Changes to a nanobody directed at lumazine synthase

The surface covered by our binder was a largely helical patch, edged by a short loop, on 6,7-dimethyl-8-ribityllumazine synthase from Candidatus Diapherotrites. The binder was a nanobody of 119 residues, with three variable loops, CDR1 to CDR3, on a supporting framework. Every structure and every verdict on binding here came from computation rather than experiment.

The target sequence was: MLKIGIVVSDFHKGISANMLKFAKQAAEENNLEVAVVVKVPGAFDIPLPLKRMLARDDIDGAVVLGAVVQGETSHDEIVAYTAAEKICQLSLLSGKPVGYGISGPRMSIRQAKEREKGFAVRAVEAVRRMLDANLGK

The nanobody began as: EVQLVESGGGVVQPGGSLRLSCAASGSTFSDSVLAWYRQAPGKQRELVALISDSGSTHSADSVKGRFTISRVNAKDTVYLQMNSLRPEDTALYYCYMFLHFVSGYEDYWGQGTLVTVSS

Predicted structure:
């Protein structure tokens, strides 16, 4: 059974708890073992544990989860795009797929809650599809 | 402590080009994400383009293919090359620097440089 790790930003604890629950359910449905879960304070904190997780020989891929909600400032776009770039770089460097389940930018807390299941499930499904595509091994 | 000074704004005809520059003071430039925002009268400030510390870029859909962001870390300077300018590009353009820390960040804004596109 192929193994994945999960890194979840828990800045919005209720949403993050639900996303993690849905991701674990989706992993089971896709015959993926969740070998490790790491919780971090915010989206910018995801890359470090993700790098460590992808360096493990027993981890075949990873899923990242979180919500970047539009606050009083316009920083949500910088946070979302920059985090996404770092996460993509780690996937490329490791040669392992990473499912991107971070909602936002330009999203309210209500929208993030409404979309939490979809983002989590699609991130896991993306990893399954990439593993099945035999990424040049 | 960090100061950002924009230059290169001006008046240009539709279809023209301008190059904006933003010089930063301080030692954090190479580790930062740089961006340009713009604000037209009566409108919200919007992201135009960003460039990460690794050099990856993102541009707003409204300017893709026309505007190019770049950086020269040795000069502590970020640039915005604006081509095929349109009247709707008329705005005050702000340089922005974003520096991430664990669970937090610092950000800095320039004073802005005016770009006017008119016939």
């Amino acid at each position: 059974m192929l193994k994945i790790g999960i890194v979840v930003s828990d800045f919005h604890k209720g949403i993050s708890a639900n996303m993690l629950k849905f991701a674990k359910q989706a992993a089971e449905e896709n015959n993926l073992e969740v070998a490790v879960v790491v919780k971090v304070p915010g989206a910018f904190d995801i890359p470090l544990p993700l790098k460590r997780m992808l360096a493990r020989d027993d981890i075949d891929g990873a899923v990242v989860l979180g919500a970047v909600v539009q606050g009083e400032t316009s920083h949500d776009e910088i946070v979302a795009y920059t985090a996404a770039e770092k996460i993509c770089q780690l996937s490329l460097l490791s040669g392992k797929p990473v499912g991107y389940g971070i909602s936002g930018p330009r999203m309210s807390i209500r929208q993030a809650k409404e979309r939490e299941k979809g983002f989590a499930v699609r991130a896991v499904e993306a990893v399954r599809r990439m593993l099945d595509a035999n990424l040049g091994k | 402590e960090v100061q950002l000074v924009e230059s290169g704004g001006g008046v240009v005809q539709p279809g023209g080009s301008l190059r904006l520059s933003c010089a930063a003071s301080g030692s954090t430039f190479s580790d930062s994400v740089l961006a340009w925002y713009r604000q037209a009268p009566g409108k919200q400030r919007e992201l135009v383009a960003l460039i990460s510390d690794s050099g990856s870029t993102h541009s707003a859909d409204s300017v893709k293919g026309r505007f190019t962001i770049s950086r020269v870390n040795a000069k502590d300077t970020v640039y915005l090359q604006m081509n095929s300018l349109r009247p709707e590009d008329t705005a005050l353009y702000y340089c922005y620097m974003f520096l991430h820390f664990v669970s937090g960040y610092e950000d800095y804004w320039g004073q802005g440089t005016l770009v006017t596109v008119s016939s």

Residues were numbered sequentially along each chain, not by an antibody scheme. Each trial changed the working design, meaning the best nanobody up to that point.

1. The changes p.His100Lys and p.Asp107Leu, both within CDR3, were predicted to disfavor binding. Together they made the loop more positive, but neither this variant nor the starting nanobody could be placed reliably on the target, so contacts offered no explanation. The starting sequence remained the working design.

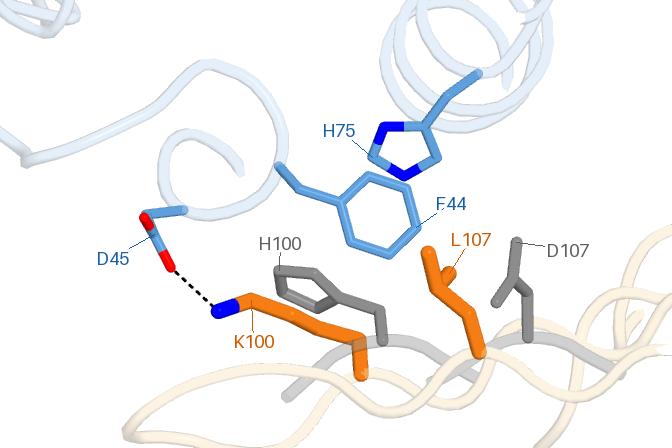
Changes p.His100Lys and p.Asp107Leu with target Phe44, Asp45 and His75, showing old side chains in gray, new ones in orange and target residues in blue. Only one of the repeated predictions is pictured each time, with dashes for its possible hydrogen bonds; the discussion ignores those that don't recur across predictions.

2. The p.Phe98Tyr form, also changed in CDR3, was predicted to grip the target more tightly. The nanobody now settled into a credible position, with its Tyr98 against target Phe44, His75, Ile78 and Val79. An aromatic ring suited this largely hydrophobic cluster, but phenylalanine had one too, and no hydrogen bond appeared that would explain the benefit of the added hydroxyl. Tyr98 was carried forward.

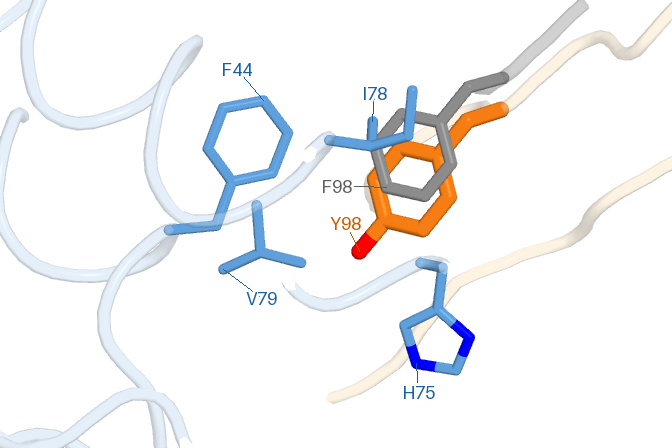
Change p.Phe98Tyr with target Phe44, His75, Ile78 and Val79.

3. Against the working design, p.Val33Leu in CDR1 with p.His58Met in CDR2 gave far weaker predicted binding. Binder Val33 had rested on target Ile78 and Thr82, and binder His58 on target Tyr81; afterwards, the placement became uncertain. The longer leucine may have crowded a snug site, or methionine may have replaced the histidine ring poorly. Neither change was kept.

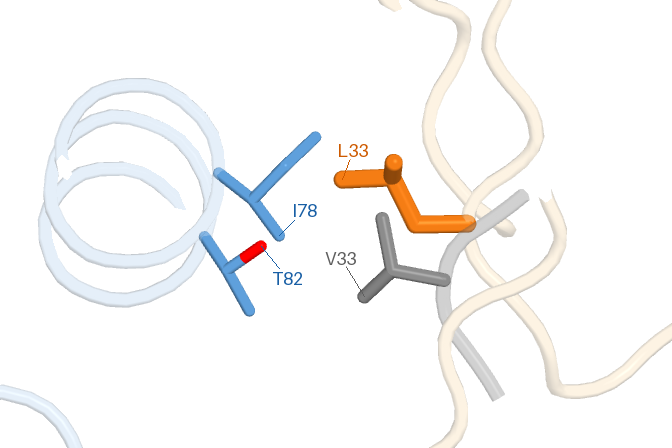
Change p.Val33Leu with target Ile78 and Thr82.

4. Within CDR3, p.Tyr96Val was computed to disfavor binding strongly. Binder Tyr96 had lain against target Ile78, and with valine no convincing complex emerged. Although hydrophobic, valine probably lacked the reach and broad face needed to cover that isoleucine. The tyrosine stayed.

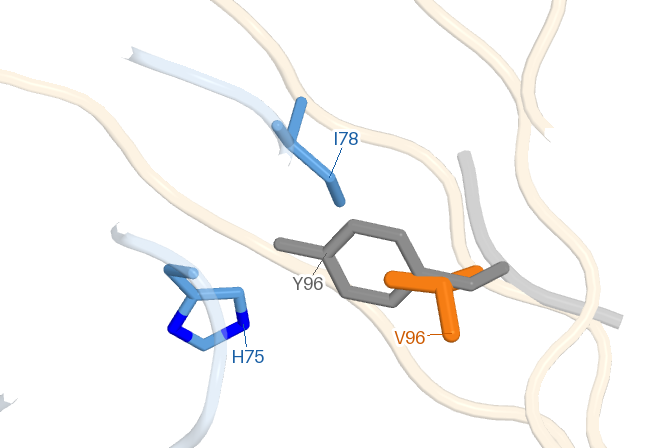
Change p.Tyr96Val with target His75 and Ile78.

5. The p.Ser54Asp form, changed in CDR2, was expected to hold the target more tightly. The serine had hydrogen-bonded to target Glu85, whereas the aspartate made a salt bridge with target Lys86 and a hydrogen bond to target Gln89. Binder Ser52 and Ser56 also lost their hydrogen bonds to Glu85, with Ser56 switching to Gln89, and binder Val33 gained contact with target Phe44. The new pairing of opposite charges plausibly outweighed the losses. Asp54 joined the working design.

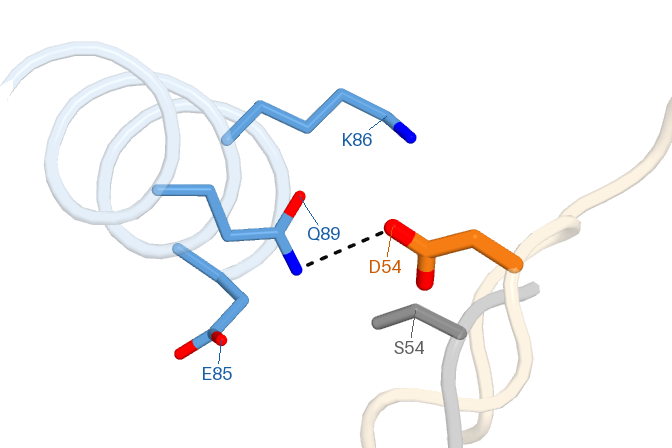
Change p.Ser54Asp with target Glu85, Lys86 and Gln89.

6. Compared with the working design, p.Ser56Leu in CDR2 with p.Asp107Glu in CDR3 gave stronger modelled binding. Binder Ser56 had touched target Glu85 and hydrogen-bonded to target Gln89; leucine spread across both and target Lys86, while binder Asp54 also lost its bond to Gln89. Such long polar side chains offer carbon-rich stems that a leucine can cover. Binder Asp107 had lacked a steady partner, and glutamate only grazed target His75. Leucine thus seemed the likelier contributor, though this trial could not separate the two. Both were kept.

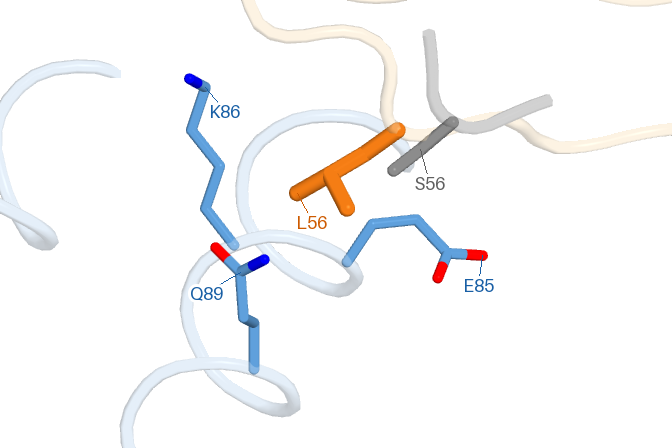
Change p.Ser56Leu with target Glu85, Lys86 and Gln89.

7. The change p.Tyr105His within CDR3 had a roughly neutral influence on predicted binding. The tyrosine had leaned on target His75, which the smaller histidine scarcely reached. Binder Glu107 meanwhile settled against that same residue, perhaps making up the difference. The working design retained Tyr105.

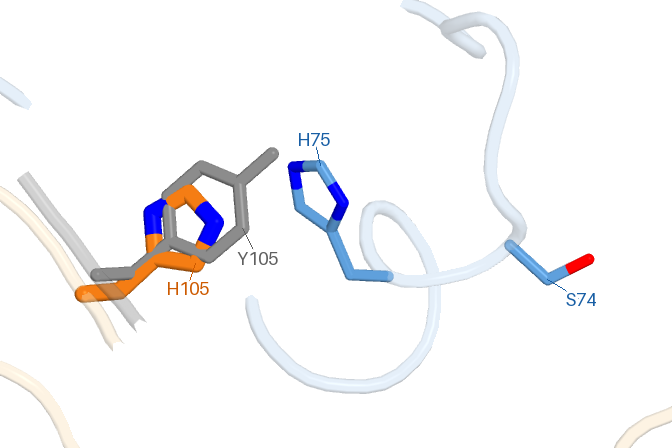
Change p.Tyr105His with target Ser74 and His75.

8. The form carrying p.Asp54Pro and p.Tyr105Leu was predicted to grip far less tightly. It gave up the aspartate that paired with target Lys86 and the ring that met target His75, and it had no dependable position on the target. Proline might also have strained the CDR2 backbone. Either change could have been responsible, and both were dropped.

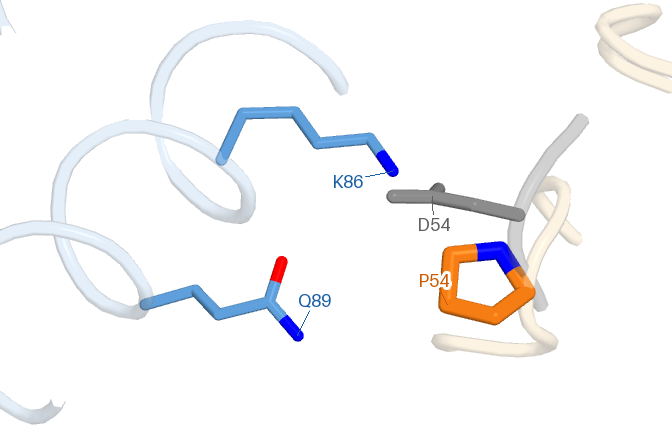
Change p.Asp54Pro with target Lys86 and Gln89.

9. Set against the working design, p.Leu50Asn with p.Thr57Lys, both in CDR2, gave weaker computed binding. Binder Leu50 had spanned target Ile78 and Tyr81, whereas asparagine kept only Ile78, which binder Leu47 now also touched. Binder position 57 merely brushed target Glu85 before and after. The loss of hydrophobic cover on Tyr81 therefore looked the more probable cause, although it was not tested alone. Neither change went forward.

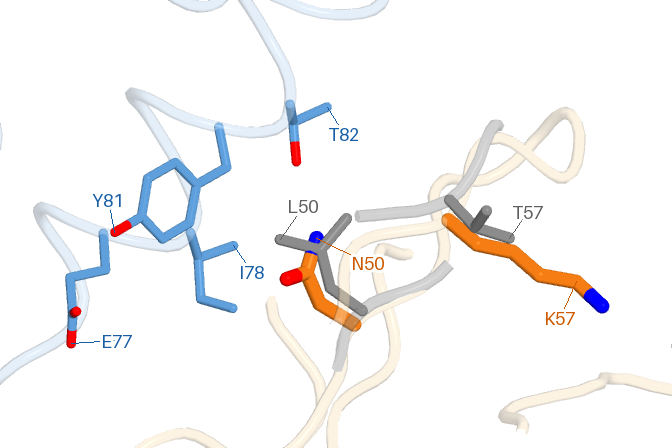
Changes p.Leu50Asn and p.Thr57Lys with target Glu77, Ile78, Tyr81 and Thr82.

10. Within CDR2, p.Leu56Asn was predicted to disfavor binding. Leucine had covered target Glu85, Lys86 and Gln89; asparagine still touched Glu85 and hydrogen-bonded to Gln89, but lost Lys86. Since the two side chains are similar in size, this suggested that broad nonpolar contact was worth more here than a hydrogen bond, consistent with the earlier replacement of serine. Leu56 stayed.

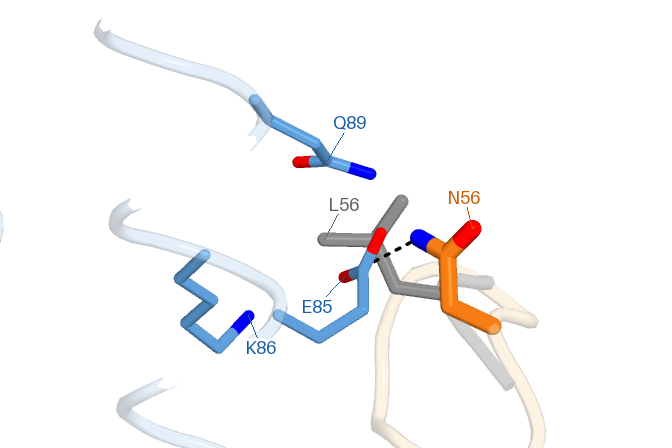
Change p.Leu56Asn with target Glu85, Lys86 and Gln89.

11. The form with p.His58Leu and p.His100Asn had a much looser predicted grip. Binder His58 had sat against target Tyr81 and Glu85, while binder His100 had rested on target Phe44 and hydrogen-bonded to target Asp45. Without them, the complex could not be modelled with confidence. Histidine combines a flat ring with polar nitrogens, a combination that neither replacement offered and that may have mattered at either site. Both histidines were retained.

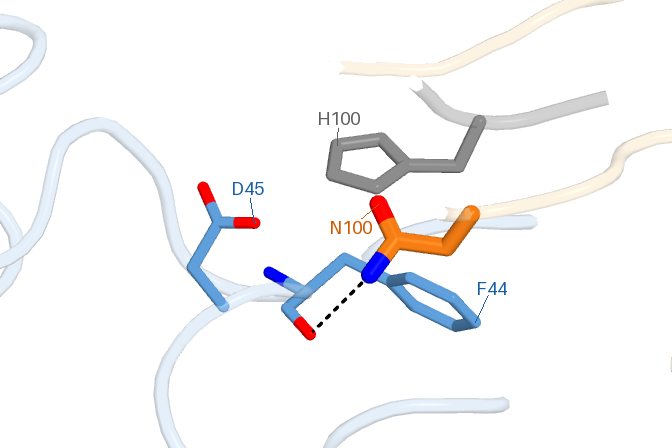
Change p.His100Asn with target Phe44 and Asp45.

12. Relative to the working design, p.His58Arg with p.Gly104Asp was about equivalent in predicted binding. Arginine preserved the histidine's contacts with target Tyr81 and Glu85 and added a salt bridge to the latter. Binder position 104, in CDR3, made no lasting target contact in either form. The bridge may have repaid little more than the cost of stripping water from its charges, or losing the flexible glycine may have hidden a gain. Neither change was adopted.

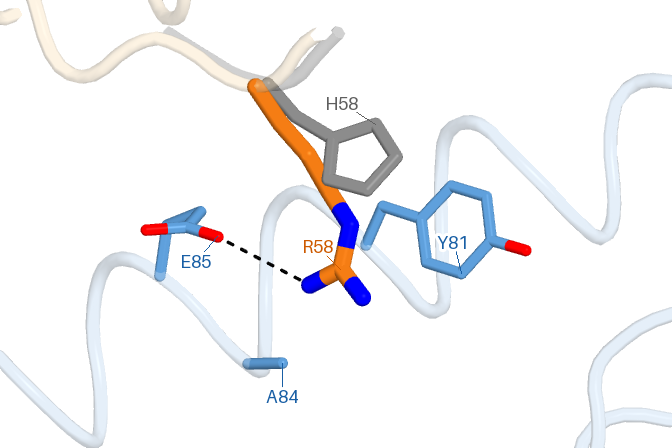
Change p.His58Arg with target Tyr81, Ala84 and Glu85.

13. Together, p.Thr28Gly within CDR1 and p.Ser52Thr within CDR2 were computed to favor binding. Binder Ser52 had only skimmed target Thr82 and Lys86, whereas threonine nestled against both, its extra methyl group presumably filling a small gap. Binder position 28 had no steady partner before or after, although an effect of glycine on loop shape could not be excluded. Both changes entered the working design.

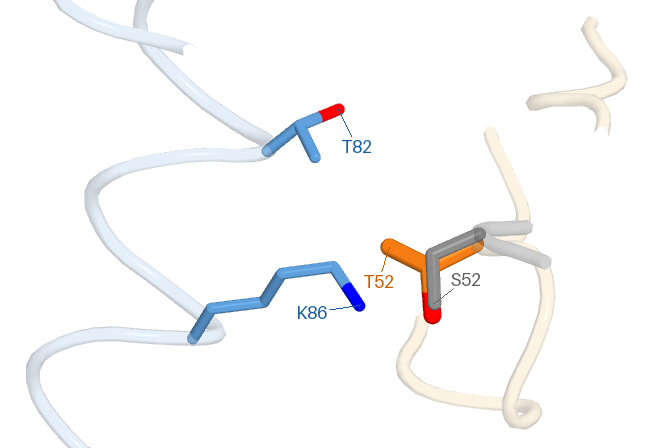
Change p.Ser52Thr with target Thr82 and Lys86.

14. The p.Tyr98Asp form was expected to hold the target far less tightly. Aspartate still touched target His75 and Ile78, and hydrogen-bonded to His75, but lost target Phe44 and Val79. In the binder's framework, Tyr37 traded its contact with target Ile78 and its hydrogen bond to the target Ser74 backbone for a bond to target Glu77, from which binder Leu47 withdrew. Binder Tyr96 gained contact with Ser74, and binder Tyr105 a hydrogen bond to target Thr73. These gains apparently could not offset replacing a ring with a charge beside hydrophobic residues. Tyr98 stayed.

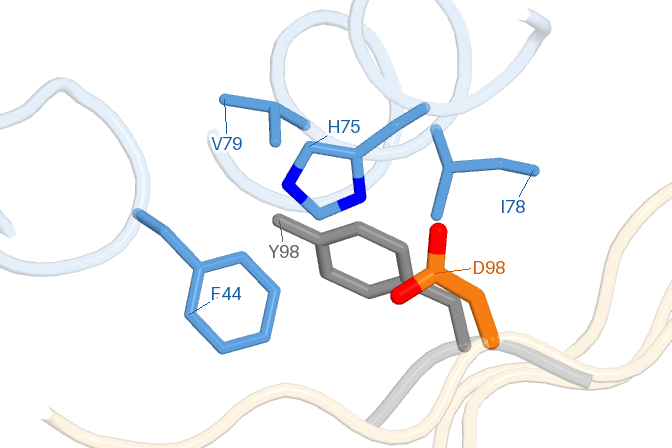
Change p.Tyr98Asp with target Phe44, His75, Ile78 and Val79.

15. Against the working design, p.Leu56Arg with p.Glu107Tyr gave far weaker modelled binding. Binder Leu56 had covered target Glu85, Lys86 and Gln89, and binder Glu107 by then rested on target Thr73; the variant found no reliable placement. Arginine may have been repelled by Lys86, or tyrosine may have been too bulky beside the target's loop. Both changes were discarded.

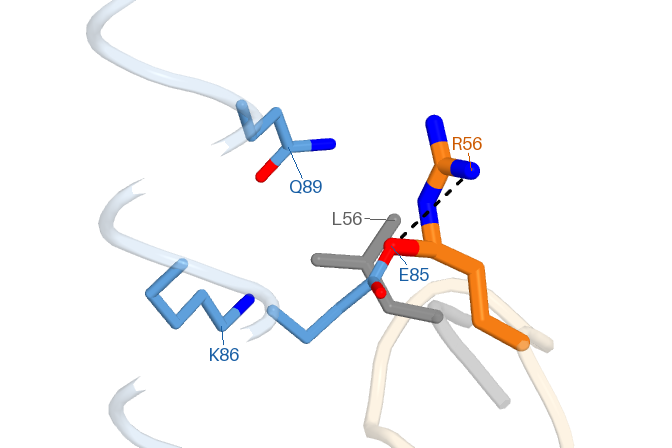
Change p.Leu56Arg with target Glu85, Lys86 and Gln89.

The best design overall came from trial 13 and carried p.Thr28Gly, p.Ser52Thr, p.Ser54Asp, p.Ser56Leu, p.Phe98Tyr and p.Asp107Glu. Its predicted binding was far better than that of the starting nanobody, with moderate confidence in the modelled interface.

Its sequence was: EVQLVESGGGVVQPGGSLRLSCAASGSGFSDSVLAWYRQAPGKQRELVALITDDGLTHSADSVKGRFTISRVNAKDTVYLQMNSLRPEDTALYYCYMYLHFVSGYEEYWGQGTLVTVSS

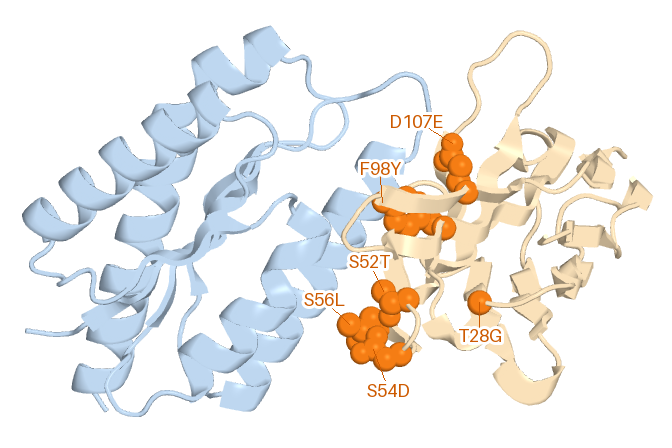
The whole final complex, with the target in pale blue, the binder in pale orange and side chains that differed from the start as orange spheres.

So what did this target want from a binder? Around target Phe44, His75, Ile78 and Val79, the predictions favored aromatic cover from binder Tyr96 and Tyr98. Binder Val33, His100 and Tyr105 flanked them, with His100 also bonding to target Asp45. Toward target Tyr81, the favored design had a hydrophobic Leu50 and a histidine at 58, where arginine appeared tolerable. Its framework residues Tyr37 and Leu47 also met the target but were never varied.

Around target Lys86, the predictions favored negative charge with close packing: an aspartate at binder position 54, beside Asp53, which bridged to the same lysine, a nonpolar leucine at 56, and probably a threonine at 52. They argued against shrinking the binder's ring at 96, putting a short acid at 98, or trading nonpolar cover at 56, and probably at 50, for a polar amide. Where a hydrogen bond came at the expense of that packing, predicted binding fell.